# Side-chain substitutions in a minibinder against holo-[acyl-carrier-protein] synthase

The starting design was a 66-residue minibinder with four strands, set against a largely helical surface of holo-[acyl-carrier-protein] synthase.

Target sequence: MPGPGKVSVGIDVVDLDRFEDLLKRHGERAKNRFFTPYERNYCEGWKGGEFACFAGKFAAKEAFLKALGTGLAYGIRWKDIEVRNDKRGTPYLELSGKASALLGGRKVAVSISHSKSTAVAVSMIFPSH

Starting binder: ENFRFFTVLFYDKETGKLFIFQFDIDTGKVIVKDIDNEDDDEVEVSEETFEKAREAYKRGEKIVFN

Predicted starting complex, target first:
Amino acid sequence: MPGPGKVSVGIDVVDLDRFEDLLKRHGERAKNRFFTPYERNYCEGWKGGEFACFAGKFAAKEAFLKALGTGLAYGIRWKDIEVRNDKRGTPYLELSGKASALLGGRKVAVSISHSKSTAVAVSMIFPSH
Amino acid sequence: ENFRFFTVLFYDKETGKLFIFQFDIDTGKVIVKDIDNEDDDEVEVSEETFEKAREAYKRGEKIVFN
């Protein structure tokens, strides 16, 4: 058997206090650019945790862009990378637009964790073959 | 690499604009966008604003209120 397939990995860390400050000062502008209606509804329903929820989702999108290797090039929009949660709260990505086109049918995974001061996310993209 | 891109969210209190800077460490290219621009077009900023965002990048600061 050949060795393990090569995966692409991205990681990102977000300072919760700074992200909370951003959303308190510019929340409508930032939320409108970075998050889908689904993501906004999900996080705003988390009493006492909404800023951490948003920070985690932002970190996840950044991690994905790093794993994809493109950053924001090629017309990728933040909302093309939707971070959803299953009924147990486990995050997963739904891609659309240019992000989906560039992903090209490859599978993607994401994980998000928080401390009191940071949100961290990792994303992995698995090769097609 | 997984650290190739670094994003700075930059608020410029003089203009009231909130910019997204994404630095590509491998190529040296920088994408700059206005958060409020629905067209998602790249924009130009003053040399002063650009240099402040670059300094933030050098310090590892991802969110700047200037």

Binder residues L9, Y11, L18, I63 and F65 lay against the target patch formed by R18, F19, L22, H26 and F34. Binder F5, Q22 and I31 met the target loop from G69 to A73, while an acidic binder loop faced target R29, R33 and R77.

All structures and binding outcomes here were predicted by computation, and none was measured in an assay. Each variant was made from the best design so far, called the parent, and replaced it only if predicted to bind better.

## F5Y

Binder F5, on the first strand, rested on target G69, T70 and G71. With F5Y introduced, predicted affinity fell. The tyrosine hydrogen-bonded to the backbone of T70 but left G69, and binder I20 and I31 lost nonpolar contacts. The new bond apparently did not repay the disturbed packing.

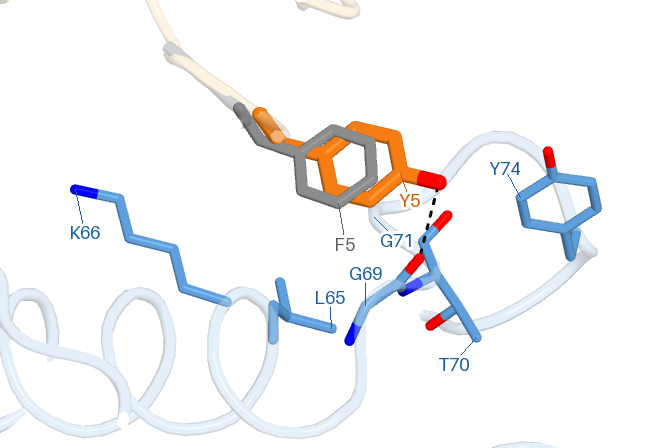
F5Y near target G69, T70 and G71, with the old side chain gray, the new one orange and target residues blue. Each close-up shows one of several predicted models, with close polar atoms joined by dashes; the description keeps to bonds found in a majority of the models.

## L9E, D34M and F65I

Binder L9 touched target F34, binder D34 made a backbone hydrogen bond to target R33, and binder F65 lay on target R18, D21, L22 and R25. Set against the parent, the variant came out far behind in predicted affinity. The model could not place it reliably. Burying a charge at position 9 was a plausible cause, though the substitutions could not be separated.

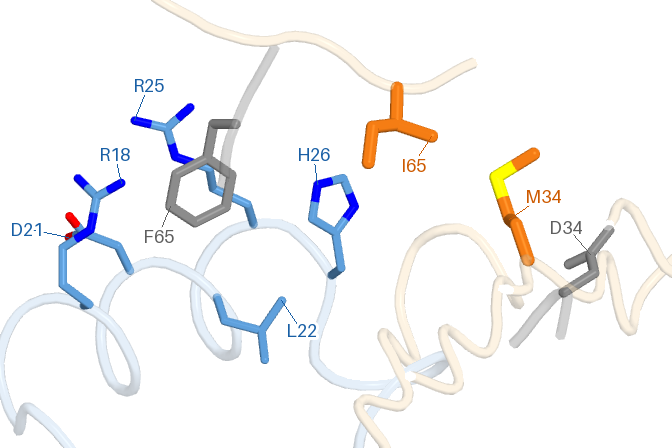
F65I and D34M, laid onto the parent's pose, with target R18, L22 and R25.

## I63K

Binder I63, on the fourth strand, packed against target R18 and F19 and bonded to R18 through its backbone. The I63K variant was predicted to bind far less tightly. Lysine kept the backbone bond but lost the packing, probably because a positive side chain suited neither the phenyl ring nor the neighboring arginine.

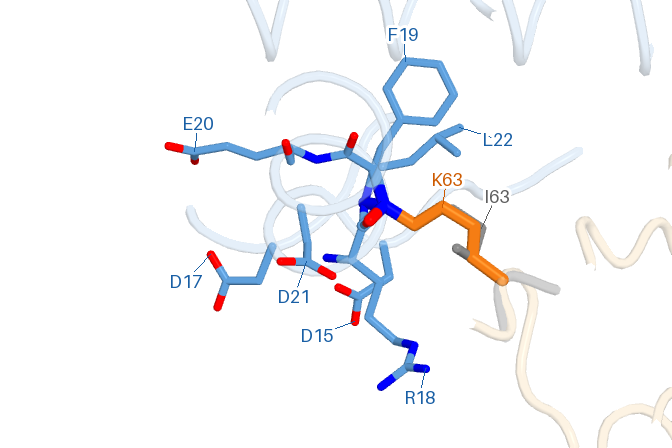
I63K beside target R18, F19 and L22.

## N2Y and K33Y

Binder N2 touched target G10, while binder K33 only grazed target R33, L72 and I76. With both changed to tyrosine, predicted binding moved upward, and the variant became the parent.

Binder Y2 hydrogen-bonded to target S8 and packed against L68 and G69, and binder Y33 settled on target L72. Binder F3 also gained a backbone-to-backbone hydrogen bond with target G69 and contacts with T70 and G71. The rings likely helped secure this target loop from two sides, although neither could be credited alone.

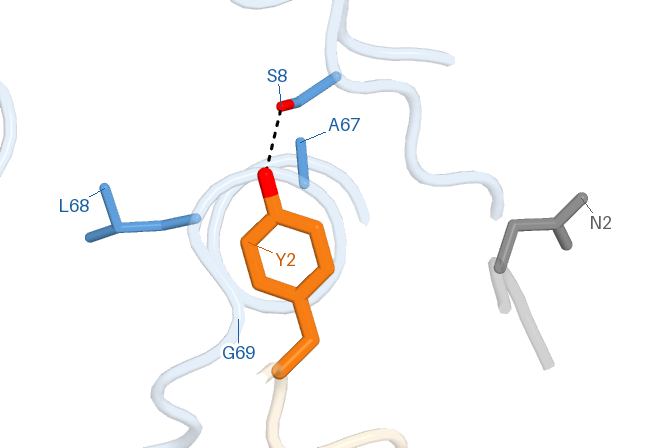
N2Y near target S8, L68 and G69, with the old binder laid onto the new pose.

## F65Y

Binder F65 now lay across target D21, L22 and R25. With F65Y, the binder was expected to bind less tightly. Tyrosine preserved that packing and added hydrogen bonds to the backbone of target R18 and L22, while binder I20 lost touch with target R33. Helical backbone groups are usually already paired, so the hydroxyl may have gained little for the water it shed.

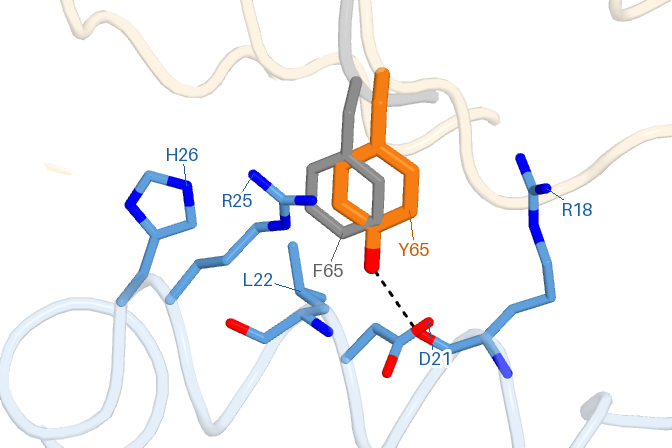
F65Y against target R18, D21, L22 and R25.

## I20T and Q22R

On the second strand, binder I20 touched target R33, and binder Q22 packed on target G71 and L72 while hydrogen-bonding to the L72 backbone. Relative to the parent, I20T with Q22R made a poorer predicted binder.

Threonine found no lasting partner. Arginine reached target W78 and formed a salt bridge with E62, but gave up the loop contacts, and binder F3 lost its bond to target G69. Loosening the hold on that loop probably outweighed the new charge pair.

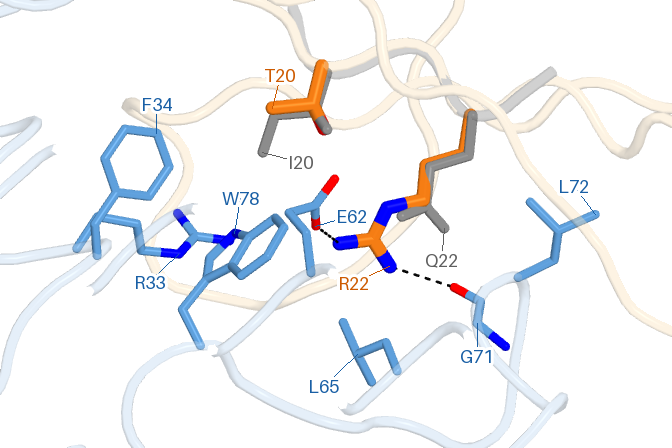
Q22R and I20T among target E62, G71, L72 and W78.

## E38D

Binder E38, in the acidic loop, lay against target R33 and formed a salt bridge with R77. With E38D introduced, predicted affinity held steady, and the parent was retained. The shorter aspartate hardly reached either arginine, suggesting that this salt bridge contributed little, as is common for pairs exposed to water.

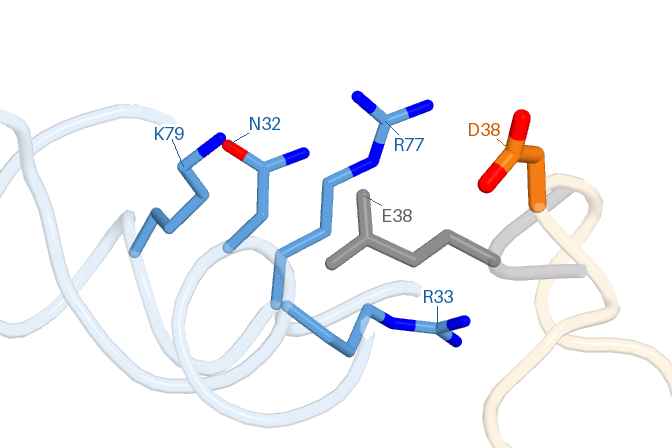
E38D near target R33 and R77.

## K62N

Binder K62, just before the fourth strand, formed salt bridges with target D12 and E62. The K62N variant came out behind the parent in computed affinity. Asparagine made only a hydrogen bond to the backbone of target V13. A short, neutral side chain presumably could not replace a positive charge between two carboxylates.

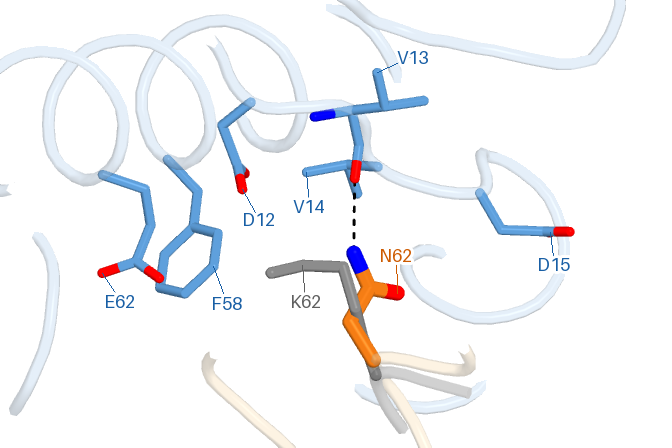
K62N near target D12, V13 and E62.

## Y11I

Binder Y11, on the first strand, packed against target H26. The Y11I variant was predicted to bind less tightly than the parent. Isoleucine touched both H26 and L22 of the target, but binder L18 lost its contact with L22. A flat ring may have fitted the histidine better than a branched side chain did.

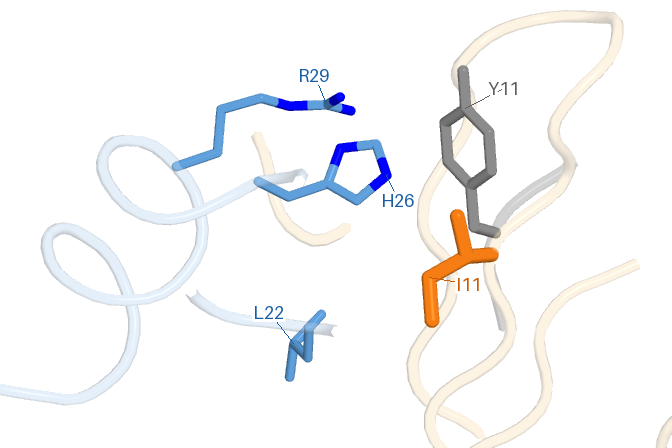
Y11I beside target L22 and H26.

## K17H

Binder K17, on the second strand, only brushed target R29. For K17H, the predicted direction of binding was upward, and this variant became the parent.

Histidine itself scarcely touched target H26. Binder L9 and Y11 gained contacts with target L22, but similar shifts had accompanied E38D without benefit, so the contacts did not explain the result. Removing a positive charge near an arginine-rich surface may have helped.

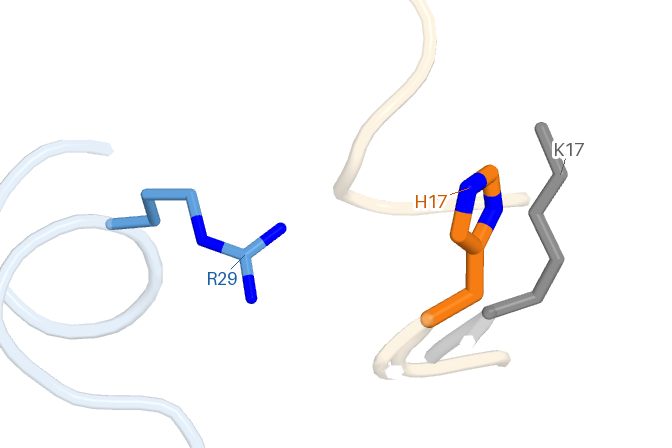
K17H near target R29.

## I35V

Binder I35, at the start of the acidic loop, packed on target R33 and F34 and bonded to R33 through its backbone. With I35V, the binder was expected to bind about as tightly, so the parent stayed. Valine kept those interactions and added target H26. Either branched, nonpolar residue seemed sufficient here.

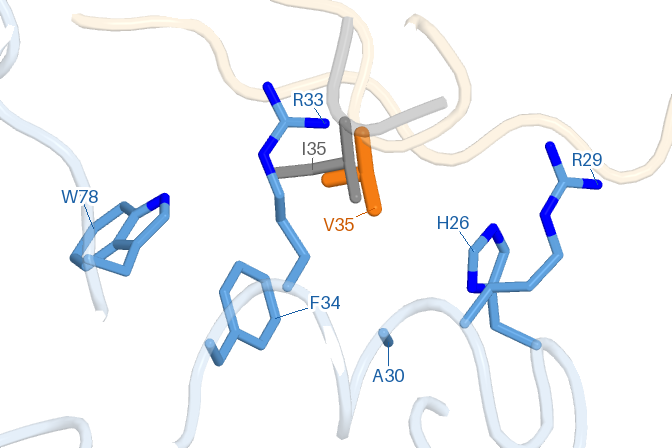
I35V against target H26, R33 and F34.

## Y2Q and Y33L

In the current parent, binder Y2 packed on target P2 and G69 and hydrogen-bonded to the backbone of K66 and A67. Binder Y33 rested on target L72. Together, Y2Q and Y33L made a poorer predicted binder.

Glutamine retained only the G69 contact. Leucine still touched target L72, although binder I20 no longer did. The losses pointed more toward position 2, but neither substitution was tested alone.

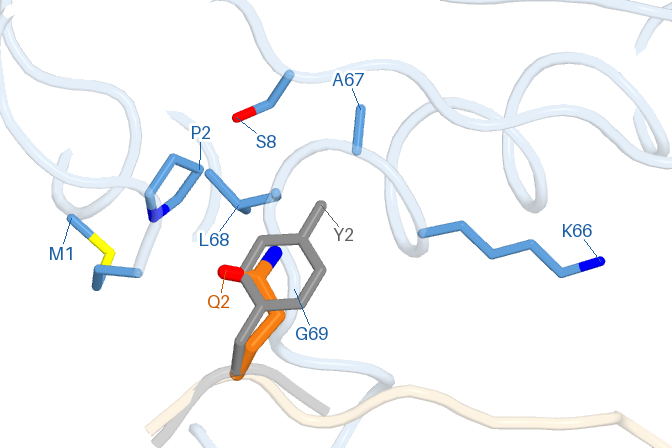
Y2Q near target P2, K66, A67 and G69.

## E1S, I35V and N66G

Binder E1 grazed target M1 and G69, binder I35 lay on target R33 and F34, and binder N66 had no consistent partner. With E1S, I35V and N66G introduced, predicted affinity rose, and all three passed into the new parent.

Valine again added target H26, while the terminal residues remained as detached as before. Binder Y2 gained target M1, and binder K62 lost its bridge to target E62. Because I35V alone had been neutral, the termini or the combination probably mattered, though the contacts gave no clear reason.

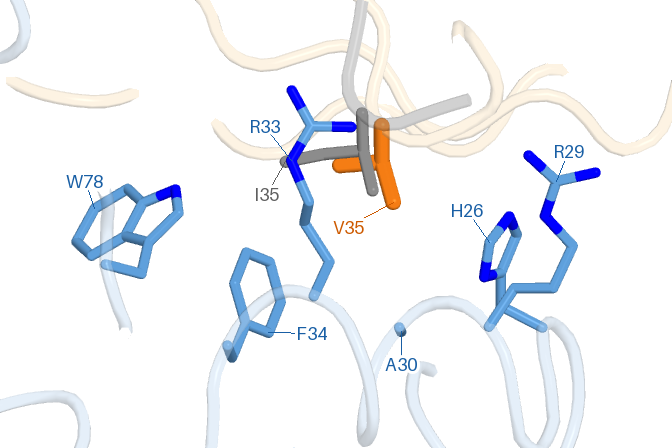
I35V among target H26, R29, R33 and F34.

## S1D, F5H and D34I

Binder S1 and D34 lay at the fringe of the interface, whereas binder F5 now packed against target L65, K66 and G71. Set against the parent, the variant came out far behind in predicted affinity.

Histidine kept those neighbors and hydrogen-bonded to target E62. Aspartate had no stable contact, isoleucine remained peripheral, and binder Y2 lost target M1, P2 and its bond to A67. As with F5Y, a more polar ring at position 5 may have been unfavorable, but the other substitutions could have shared the cost.

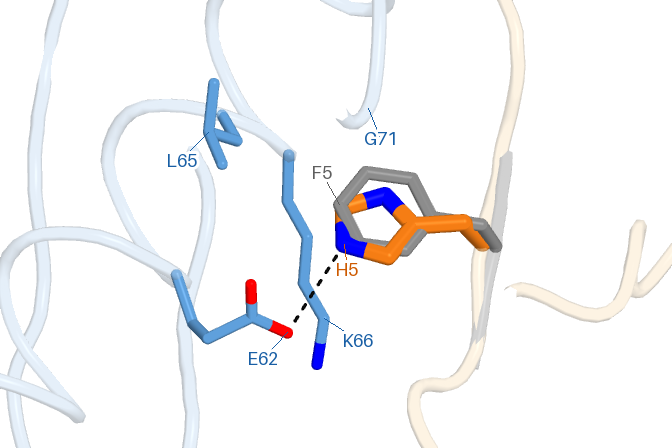
F5H among target E62, L65, K66 and G71.

## Y11E, G16N and F65K

Binder Y11 covered target L22, R25 and H26, binder G16 skimmed H26, and binder F65 lay on target D21, L22 and R25. The variant carrying Y11E, G16N and F65K was predicted to bind less tightly.

Glutamate formed a salt bridge with target R25 and a hydrogen bond with H26, and asparagine stayed marginal. Lysine lost the packing and put a like charge near R25. Stripping both aromatic rings from target L22 likely cost more than the polar bonds returned.

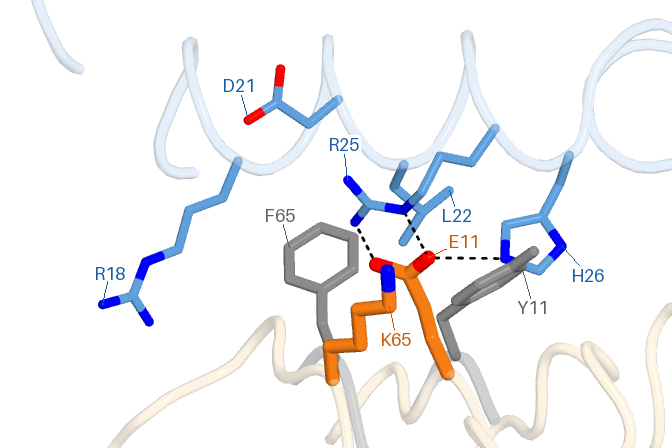
Y11E and F65K near target L22, R25 and H26.

## Y33F and D36Y

Binder Y33 rested on target L72. Binder D36 hydrogen-bonded to target H26 and held R29 by both a salt bridge and a backbone bond. With Y33F and D36Y, predicted binding moved sharply downward.

Phenylalanine preserved the L72 contact, but the new tyrosine merely lay against H26 and R29, and binder Y2 lost part of its grip. Loss of the aspartate's polar network was the likelier cause, although the missing hydroxyl at position 33 could not be excluded.

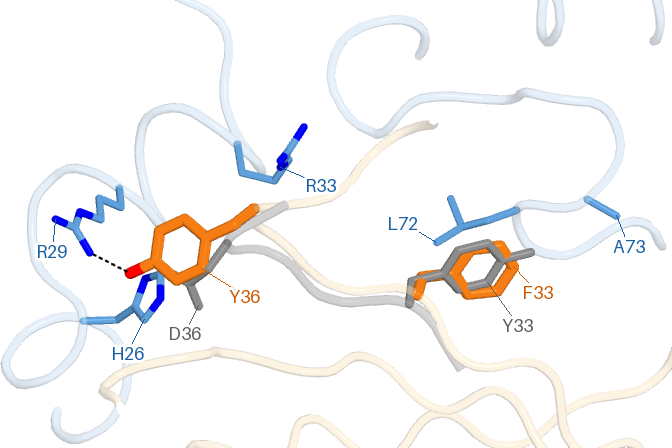
D36Y and Y33F with target H26, R29 and L72.

## D34Q

Binder D34, on the third strand, made only glancing contact with target R33. With D34Q, the binder was expected to bind less tightly. Glutamine was equally peripheral, and binder D36 lost its packing against target H26. Direct contacts explained little, but the aspartate may have shaped the adjoining loop or complemented the nearby arginines from a distance.

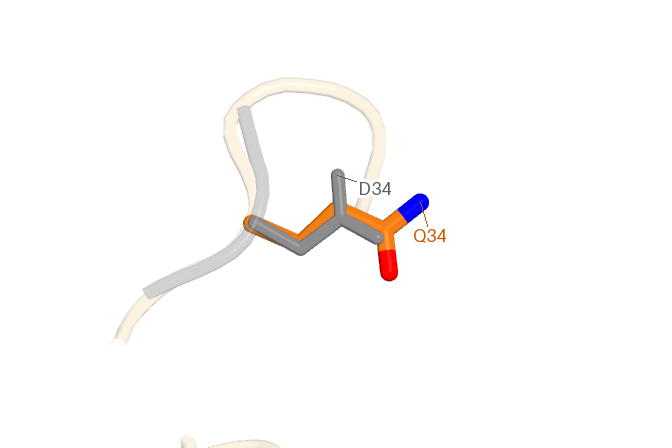
D34Q, with no target residue close enough to be drawn.

## What the predictions favored

The best design carried E1S, N2Y, K17H, K33Y, I35V and N66G. It was predicted to bind far better than the starting design, with a confidently modelled interface.

Final binder: SYFRFFTVLFYDKETGHLFIFQFDIDTGKVIVYDVDNEDDDEVEVSEETFEKAREAYKRGEKIVFG

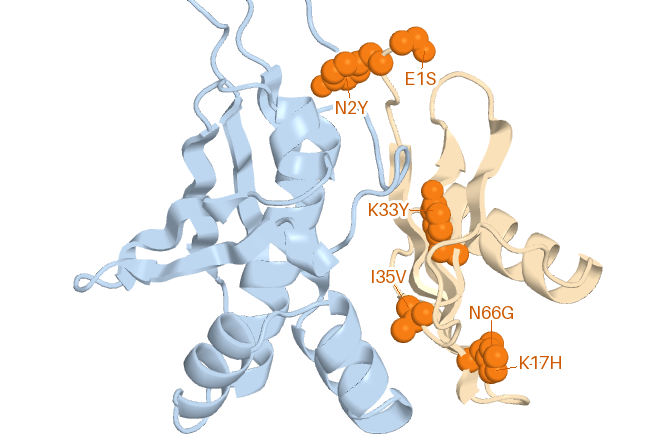
The final complex, with the target pale blue, the binder pale orange and side chains that differ from the start as orange spheres.

The predictions favored nonpolar cover for the target patch around F19, L22 and F34, supplied by binder L9, Y11, L18, I20, I63 and F65. Position 63 preferred isoleucine to lysine, position 11 tyrosine to isoleucine, and position 65 phenylalanine to tyrosine. Position 35 accepted isoleucine or valine.

Along target residues 65 to 72, the favored arrangement combined binder Y2, F3, F5 and Y33 with the hydrogen bond from binder Q22 to the target backbone. Charges were favored at particular sites: binder D36 against target R29, binder D40 against target R33 and R77, and binder K62 against target D12. Binder position 34 preferred aspartate, and position 17 histidine over lysine, despite little direct contact.

The changes to avoid, by these predictions, were charges in the nonpolar patch, added hydroxyls on the packed phenylalanines at positions 5 and 65, and new hydrogen bonds or salt bridges bought at the expense of existing packing.